User: The target is a CZB domain-containing protein from Maritimibacter, possibly just one domain of it: MSAIILAGQINAALDAHAKWKQRLNTAIERGHCDSSPSDIACDDKCAFGKWLHGDAMPQTVRDGVPYQVTKRLHAEFHKTAGQVATLVEAGDRVGARHVLTTEYAERSDKLSRALNKWRSELMMPA

The starting design is a 65-residue minibinder: NLSEEEKIIAKMYSYMDNLLDMAKDDGSDEEAFLKYFRKILKEHLGKEEYEKLYEIFKKKLKAIQ

The predicted pose of the binder on its target:
């Protein structure tokens, strides 16, 4: 899998990922999610998650630290998003906002940093 | 002004910084990072040069842990 293909997937993930905070804020304001909390918590239902877990991922990429770190942080991101969604569906707006501004925000920032660093490595001149 | 060797070394320092930033955010064990960076260094540098950079990385990585 070429560096161009990998970087393209990372760019798509950064774009899609950037929209999640507003999606969860909207769910908090409405008191209801547009997807189930369990689906939101799954790290293999979004386009990036399907790509990360897909059979086409070469072993050389899977053995790389950037892939391993990104996969773990992506799973933790979805776990915290799922926690926000669970609290929204339980009617706990205050708890949902607390998780969104603490644990979710931390995982979201870590994931974004890892994606940026992985892309940066792929774009470095030979 | 930079030689080809100097460009490769600069690239290896950039890789090191990226891996250190990942290590700050992720709790992976130190051995995974060391093994991965050593592989990259061996692919791009001769033994004398990569051993210097590997020792710098090991020291910096330990300071994070």
């Amino acid at each position: 899998m070429s560096a161009i293909i990998l970087a393209g997937q990372i760019n798509a993930a950064l774009d899609a990922h950037a929209k999640w905070k507003q999606r969860l804020n909207t769910a908090i304001e409405r008191g209801h999610c547009d997807s189930s909390p369990s689906d939101i918590a799954c790290d293999d239902k979004c386009a990036f998650g399907k790509w990360l877990h897909g059979d086409a991922m070469p072993q050389t990429v899977r053995d790389g630290v950037p892939y391993q770190v990104t996969k773990r942080l992506h799973a933790e991101f979805h776990k915290t998003a799922g926690q926000v969604a669970t609290l929204v569906e339980a009617g706990d707006r205050v708890g949902a906002r607390h998780v969104l501004t603490t644990e979710y925000a931390e995982r979201s920032d870590k994931l974004s940093r890892a994606l940026n660093k992985w892309r940066s490595e792929l774009m470095m001149p030979a | 002004n930079l030689s080809e060797e100097e460009k490769i070394i600069a690239k290896m320092y950039s890789y090191m910084d990226n891996l250190l930033d990942m290590a700050k955010d992720d709790g992976s064990d130190e051995e995974a990072f060391l093994k991965y960076f050593r592989k990259i260094l061996k692919e791009h540098l001769g033994k004398e040069e990569y051993e210097k950079l590997y020792e710098i990385f090991k020291k910096k990585l330990k300071a994070i842990q």

Where do they meet?

Model: The site spans the target's helical residues from Asp63 to Leu73 and from Lys110 to Glu121, with Gly64, Met124, Pro125 and Ala126 in loops. The binder faces it with its first two helices and the loop between them. Every structure and outcome here comes from prediction, and none from a binding measurement. Each candidate is compared with the incumbent, the best design so far.

User: In the binder's loop, Asp26 lies against the target's Val69 and forms a salt bridge with Arg72. What does aspartate 26 to alanine do?

Model: It scores below the starting design, and the binder can no longer be placed with confidence. Alanine has no charge to offer Arg72, which probably explains the loss.

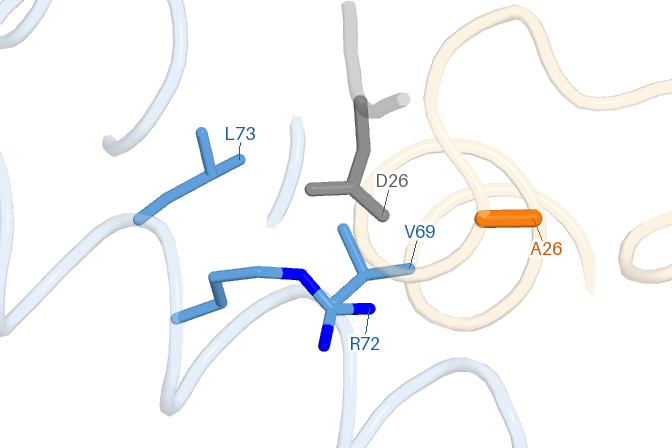
Aspartate 26 to alanine, overlaid on the earlier pose near Val69, Arg72 and Leu73, with the old side chain gray, the new one orange and target residues blue. The close-ups each come from a single predicted structure, whose polar contacts are dashed; the discussion ignores those that don't recur across predictions.

User: Tyr36, on the second helix, rests on the target's Gly64, Val65 and Pro66. How does tyrosine 36 to serine fare?

Model: The calculation disfavors it and finds no reliable binding mode. Serine is likely too small to cover the surface under the ring.

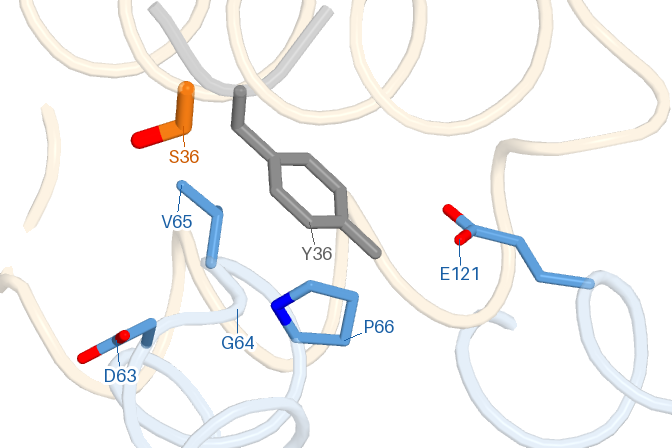
Tyrosine 36 to serine, overlaid near the target's Gly64, Val65 and Pro66.

User: What about asparagine 18 to lysine? This first-helix residue touches the target's Lys117 and Glu121.

Model: That is a predicted loss, with an uncertain pose. Lysine could in principle pair with Glu121, but its length and its positive charge beside Lys117 may outweigh that.

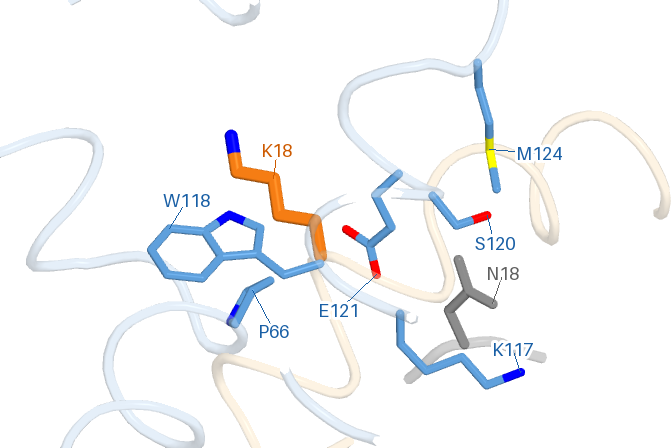
Asparagine 18 to lysine, overlaid near the target's Lys117 and Glu121.

User: Ser28, in the loop, hydrogen-bonds to the target's Arg72. And serine 28 to glycine?

Model: The candidate is inferior by the score, and its placement is unresolved. Removing the hydroxyl may cost a polar interaction or alter the shape of the loop.

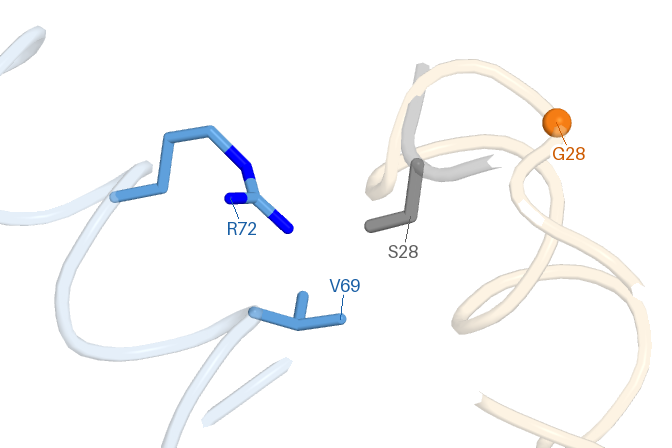
Serine 28 to glycine, overlaid near the target's Val69 and Arg72.

User: Ser14, on the first helix, only grazes the target's Met124. What happens with serine 14 to isoleucine?

Model: It scores far above the starting design and becomes the incumbent. Ile14 packs against Met124, and the likely benefit is a larger nonpolar side chain meeting a nonpolar partner. Other contacts shift too: the binder's Asp26 trades Val69 for the target's Leu73, while its Phe33 now reaches Val69.

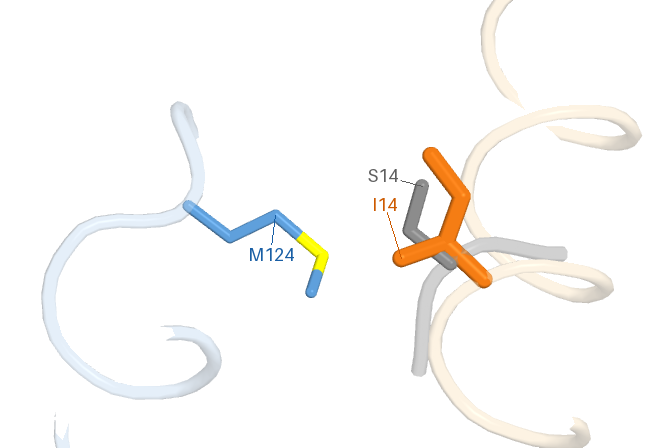
Serine 14 to isoleucine, beside the target's Met124.

User: With Ile14 in place, the binder's Lys11 leans on the target's Met124 and hydrogen-bonds to the backbone of Pro125 and Ala126. How about lysine 11 to methionine?

Model: This brings a large predicted loss and no dependable pose. Methionine keeps a long, flexible chain but lacks the amino group, so the backbone hydrogen bonds are probably what is missed.

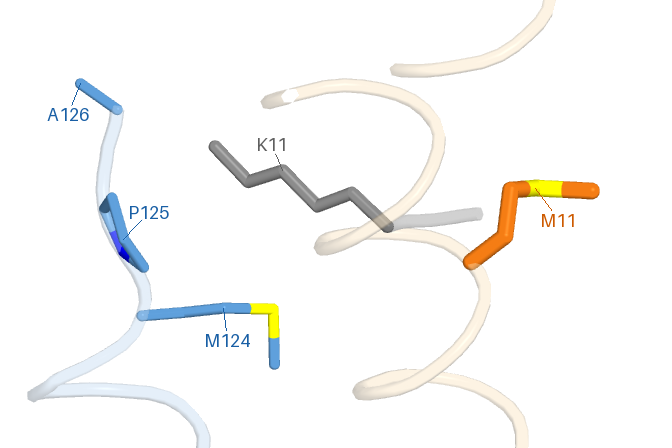
Lysine 11 to methionine, overlaid near the target's Met124, Pro125 and Ala126.

User: Phe33, on the second helix, sits against the target's Val65 and Val69. What comes of phenylalanine 33 to leucine?

Model: It is computed to be strongly unfavorable, leaving the arrangement of the complex in doubt. Leucine is also hydrophobic, but it may be too small to span both valines.

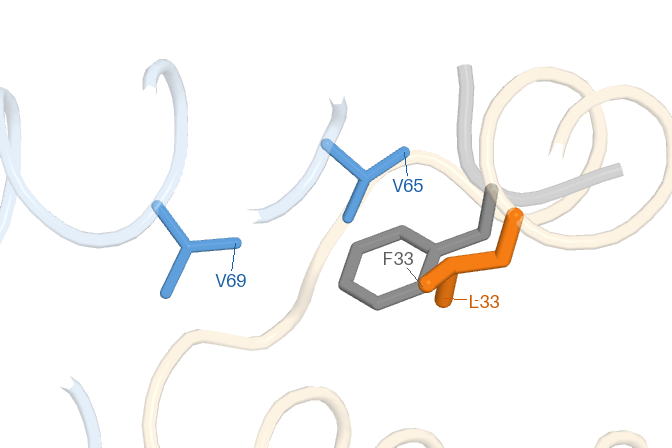
Phenylalanine 33 to leucine, beside the target's Val65 and Val69.

User: Asp25, on the first helix, contacts the target's Lys110 and makes a salt bridge with Arg113. What is the result of aspartate 25 to tyrosine?

Model: The candidate scores far below the incumbent, without a trustworthy pose. A neutral ring cannot make the salt bridge, and this basic patch likely prefers an acid.

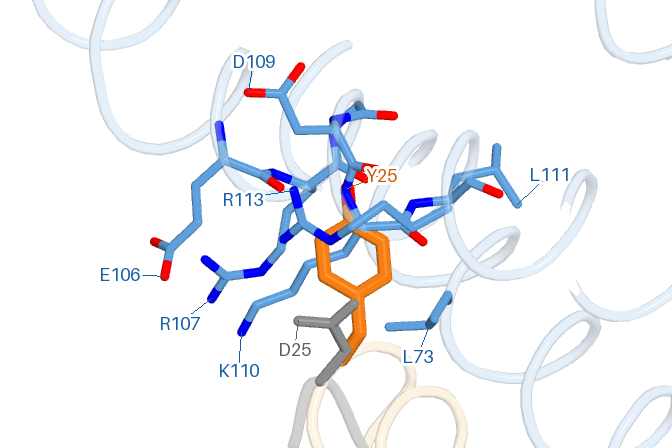
Aspartate 25 to tyrosine, overlaid near the target's Lys110 and Arg113.

User: In the incumbent, Tyr36 covers the target's Gly64, Val65 and Pro66 and also hydrogen-bonds to Glu121. How does tyrosine 36 to leucine compare?

Model: The calculation strongly disfavors it and cannot settle where the binder sits. Leucine supplies nonpolar bulk, but presumably cannot stand in for a flat ring tipped with a hydroxyl.

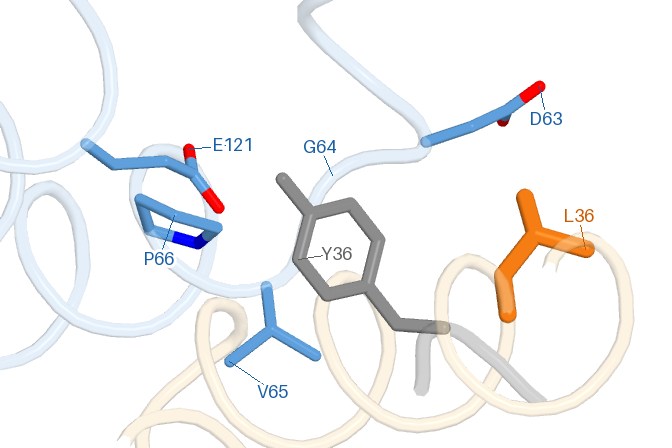
Tyrosine 36 to leucine, overlaid near the target's Val65, Pro66 and Glu121.

User: And aspartate 25 to serine, at the position facing the target's Lys110 and Arg113?

Model: It is far inferior by the score, and the docking is uncertain. Since both small serine and bulky tyrosine lose here, the missing negative charge is a likelier cause than size.

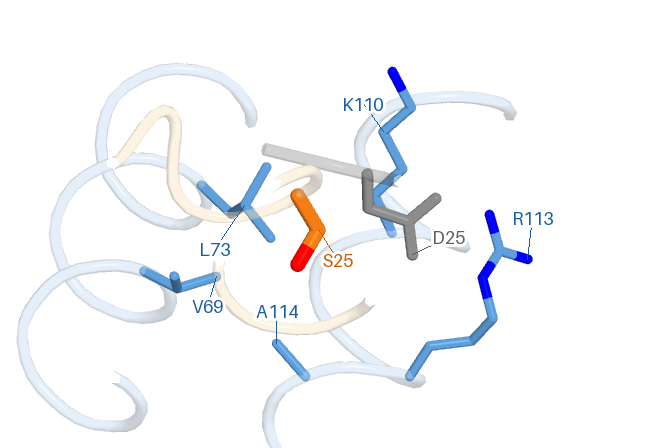
Aspartate 25 to serine, overlaid near the target's Lys110 and Arg113.

User: What about tyrosine 36 to isoleucine, replacing the side chain that touches the target's Gly64 to Pro66 and bonds to Glu121?

Model: The predicted loss is large, and no convincing pose emerges. Serine, leucine and isoleucine all lack tyrosine's ring and reach, though these candidates do not separate the value of its packing from that of its hydrogen bond.

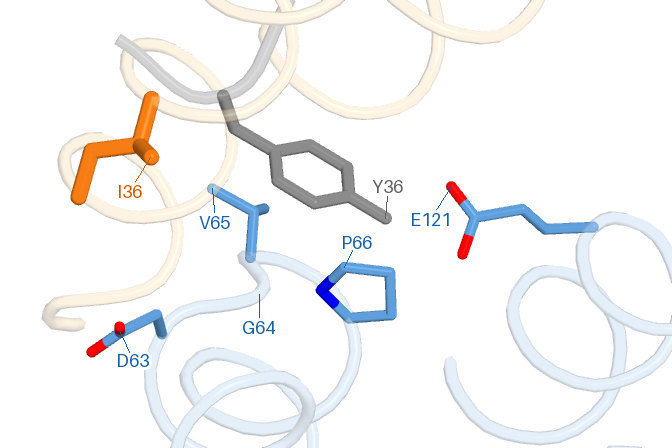
Tyrosine 36 to isoleucine, overlaid near the target's Val65, Pro66 and Glu121.

User: Asp21, on the first helix, packs against the target's Lys117 and forms a salt bridge with it. What does aspartate 21 to glycine do?

Model: It is favored by the calculation and becomes the incumbent, carrying Ile14 with it. Gly21 hardly contacts Lys117. The contacts do not explain the gain, since a salt bridge disappears and glycine usually destabilizes a helix. That ion pair is evidently dispensable in the prediction.

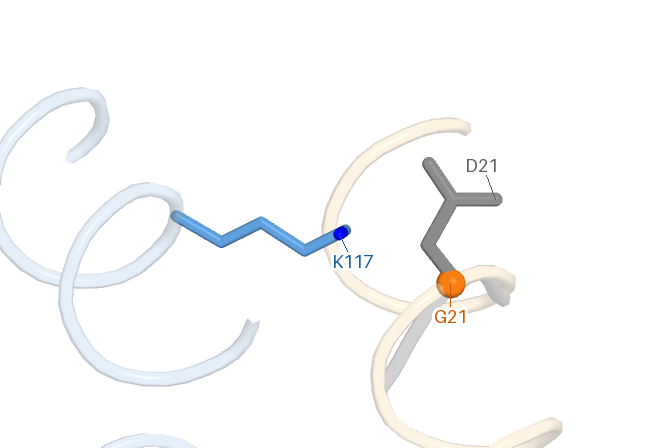
Aspartate 21 to glycine, beside the target's Lys117.

User: Tyr15, also on the first helix, lies against the target's Glu121 and Met124. How does tyrosine 15 to histidine fare?

Model: It scores far below the new incumbent, and its position on the target is unclear. Histidine's smaller, more polar ring probably covers Met124 and the carbon chain of Glu121 less well.

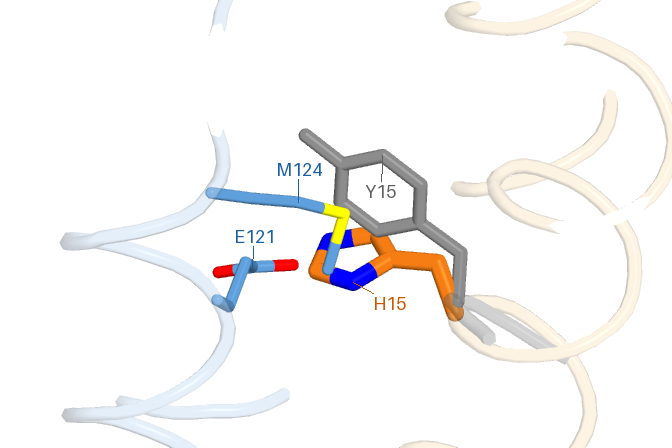
Tyrosine 15 to histidine, overlaid near the target's Glu121 and Met124.

User: With Gly21 present, Lys11 touches the target's Met124 and hydrogen-bonds to the backbone of Pro125. What does lysine 11 to methionine do in this setting?

Model: Again it is computed to be strongly unfavorable, with no reliable placement. The repeat supports the inference that nonpolar length cannot replace the amino group.

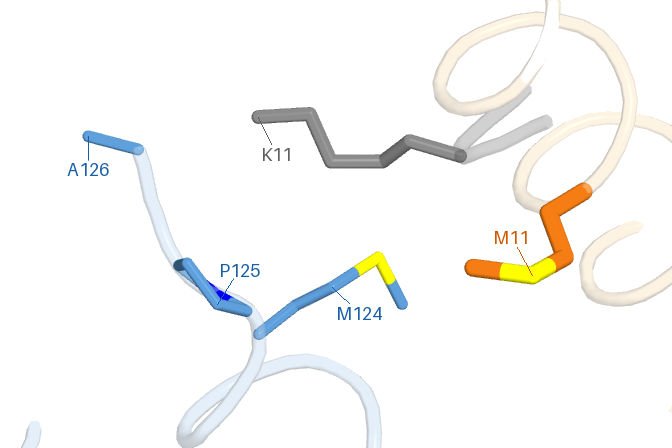
Lysine 11 to methionine, overlaid on the Gly21 design near the target's Met124 and Pro125.

User: And lysine 11 to glutamate, next to the same Met124 and Pro125?

Model: That gives a large predicted loss and an unresolved complex. Glutamate is polar, but its carboxylate cannot donate a hydrogen bond to a backbone carbonyl, which may be what this position requires.

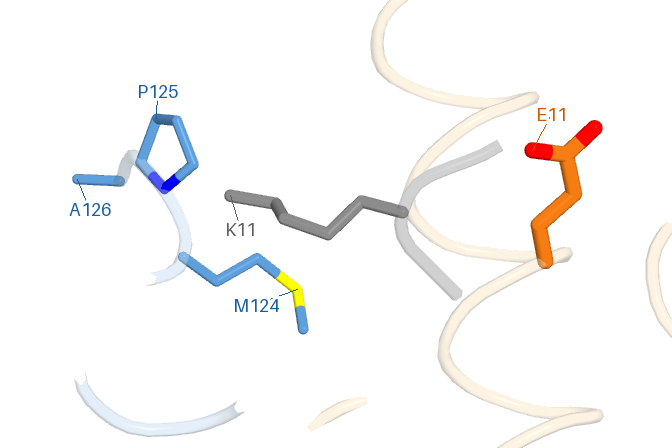
Lysine 11 to glutamate, overlaid near the target's Met124, Pro125 and Ala126.

User: The binder's Asp26 now pairs with the target's Arg72 and rests on Leu73. How does aspartate 26 to alanine compare on this incumbent?

Model: It is far inferior by the score, and the pose is doubtful. Alanine loses whether the aspartate it replaces touches Val69 or Leu73, which points to the salt bridge common to both designs.

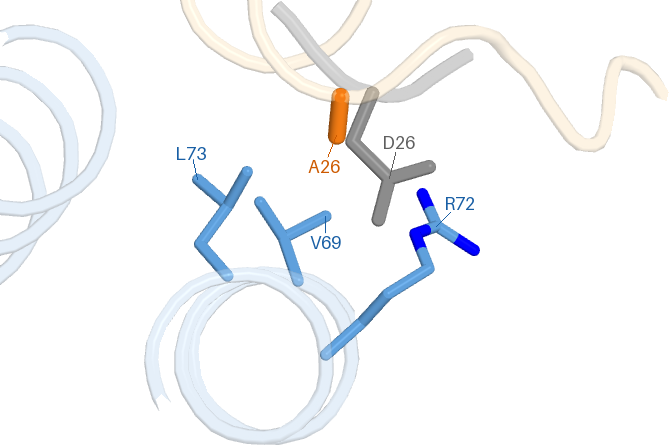
Aspartate 26 to alanine, beside the target's Val69, Arg72 and Leu73.

User: What about lysine 11 to phenylalanine, in place of the contact with the target's Met124 and the bond to Pro125?

Model: The calculation disfavors it heavily and yields no credible binding mode. A ring might suit Met124, but like methionine and glutamate, phenylalanine has no side-chain donor for the target's backbone, the likely shared cause.

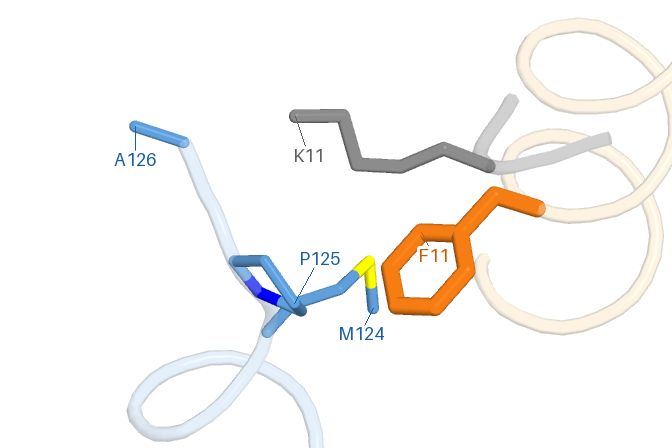
Lysine 11 to phenylalanine, overlaid near the target's Met124, Pro125 and Ala126.

User: The binder's Ser28 only brushes the target's Arg72 in the incumbent. What happens with serine 28 to alanine?

Model: It scores far below the incumbent and cannot be placed reliably. So faint a contact does not account for so large a loss. Glycine and alanine both remove the hydroxyl, which may help shape the loop that presents Asp26, but that is conjecture.

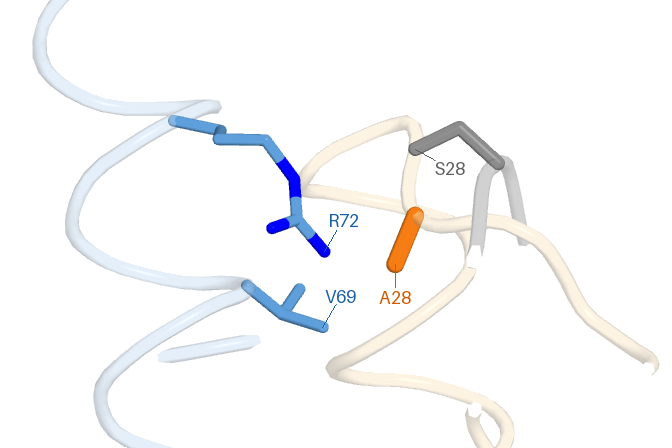
Serine 28 to alanine, overlaid near the target's Val69 and Arg72.

User: Which design is best overall?

Model: The one carrying serine 14 to isoleucine and aspartate 21 to glycine. It scores far above the start, and its interface is predicted with confidence.

Its sequence is: NLSEEEKIIAKMYIYMDNLLGMAKDDGSDEEAFLKYFRKILKEHLGKEEYEKLYEIFKKKLKAIQ

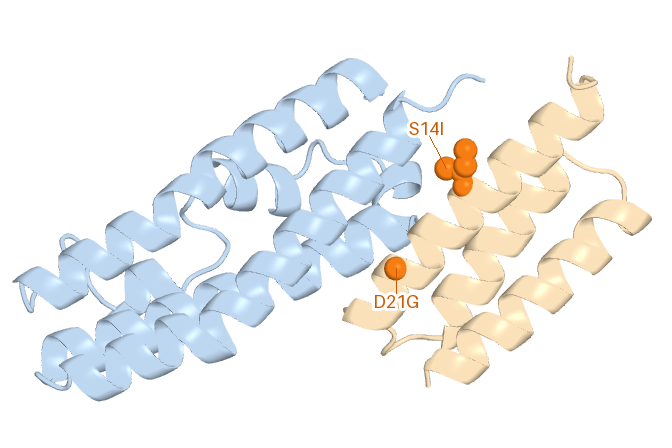
The final complex, with the target pale blue, the binder pale orange and the substituted positions 14 and 21 as orange spheres.

User: What does this target want from a binder?

Model: The predictions favor nonpolar packing supported by specific polar contacts. Around the target's Met124, they favor hydrophobic isoleucine at binder position 14, tyrosine at 15, and lysine at 11 to bond with the backbone of Pro125. Over the target's Gly64, Val65, Pro66 and Val69, they favor the aromatic Phe33 and Tyr36, with Tyr36 also bonding to Glu121. The binder's Leu19 and Met22 pack in this region too, with Met22 reaching the target's Lys117 and Trp118, but neither is varied here.

The target's Arg113 and Arg72 appear to want acids at binder positions 25 and 26, with serine retained at 28. Its Lys117 does not seem to need one: glycine is favored over aspartate at 21, and asparagine over lysine at 18.

The calculation argues against shrinking the interface aromatics, neutralizing Asp25 or Asp26, and removing the amino group of Lys11 or the hydroxyl of Ser28. Because the disfavored candidates have no reliable pose, the reasons for their losses remain inferences.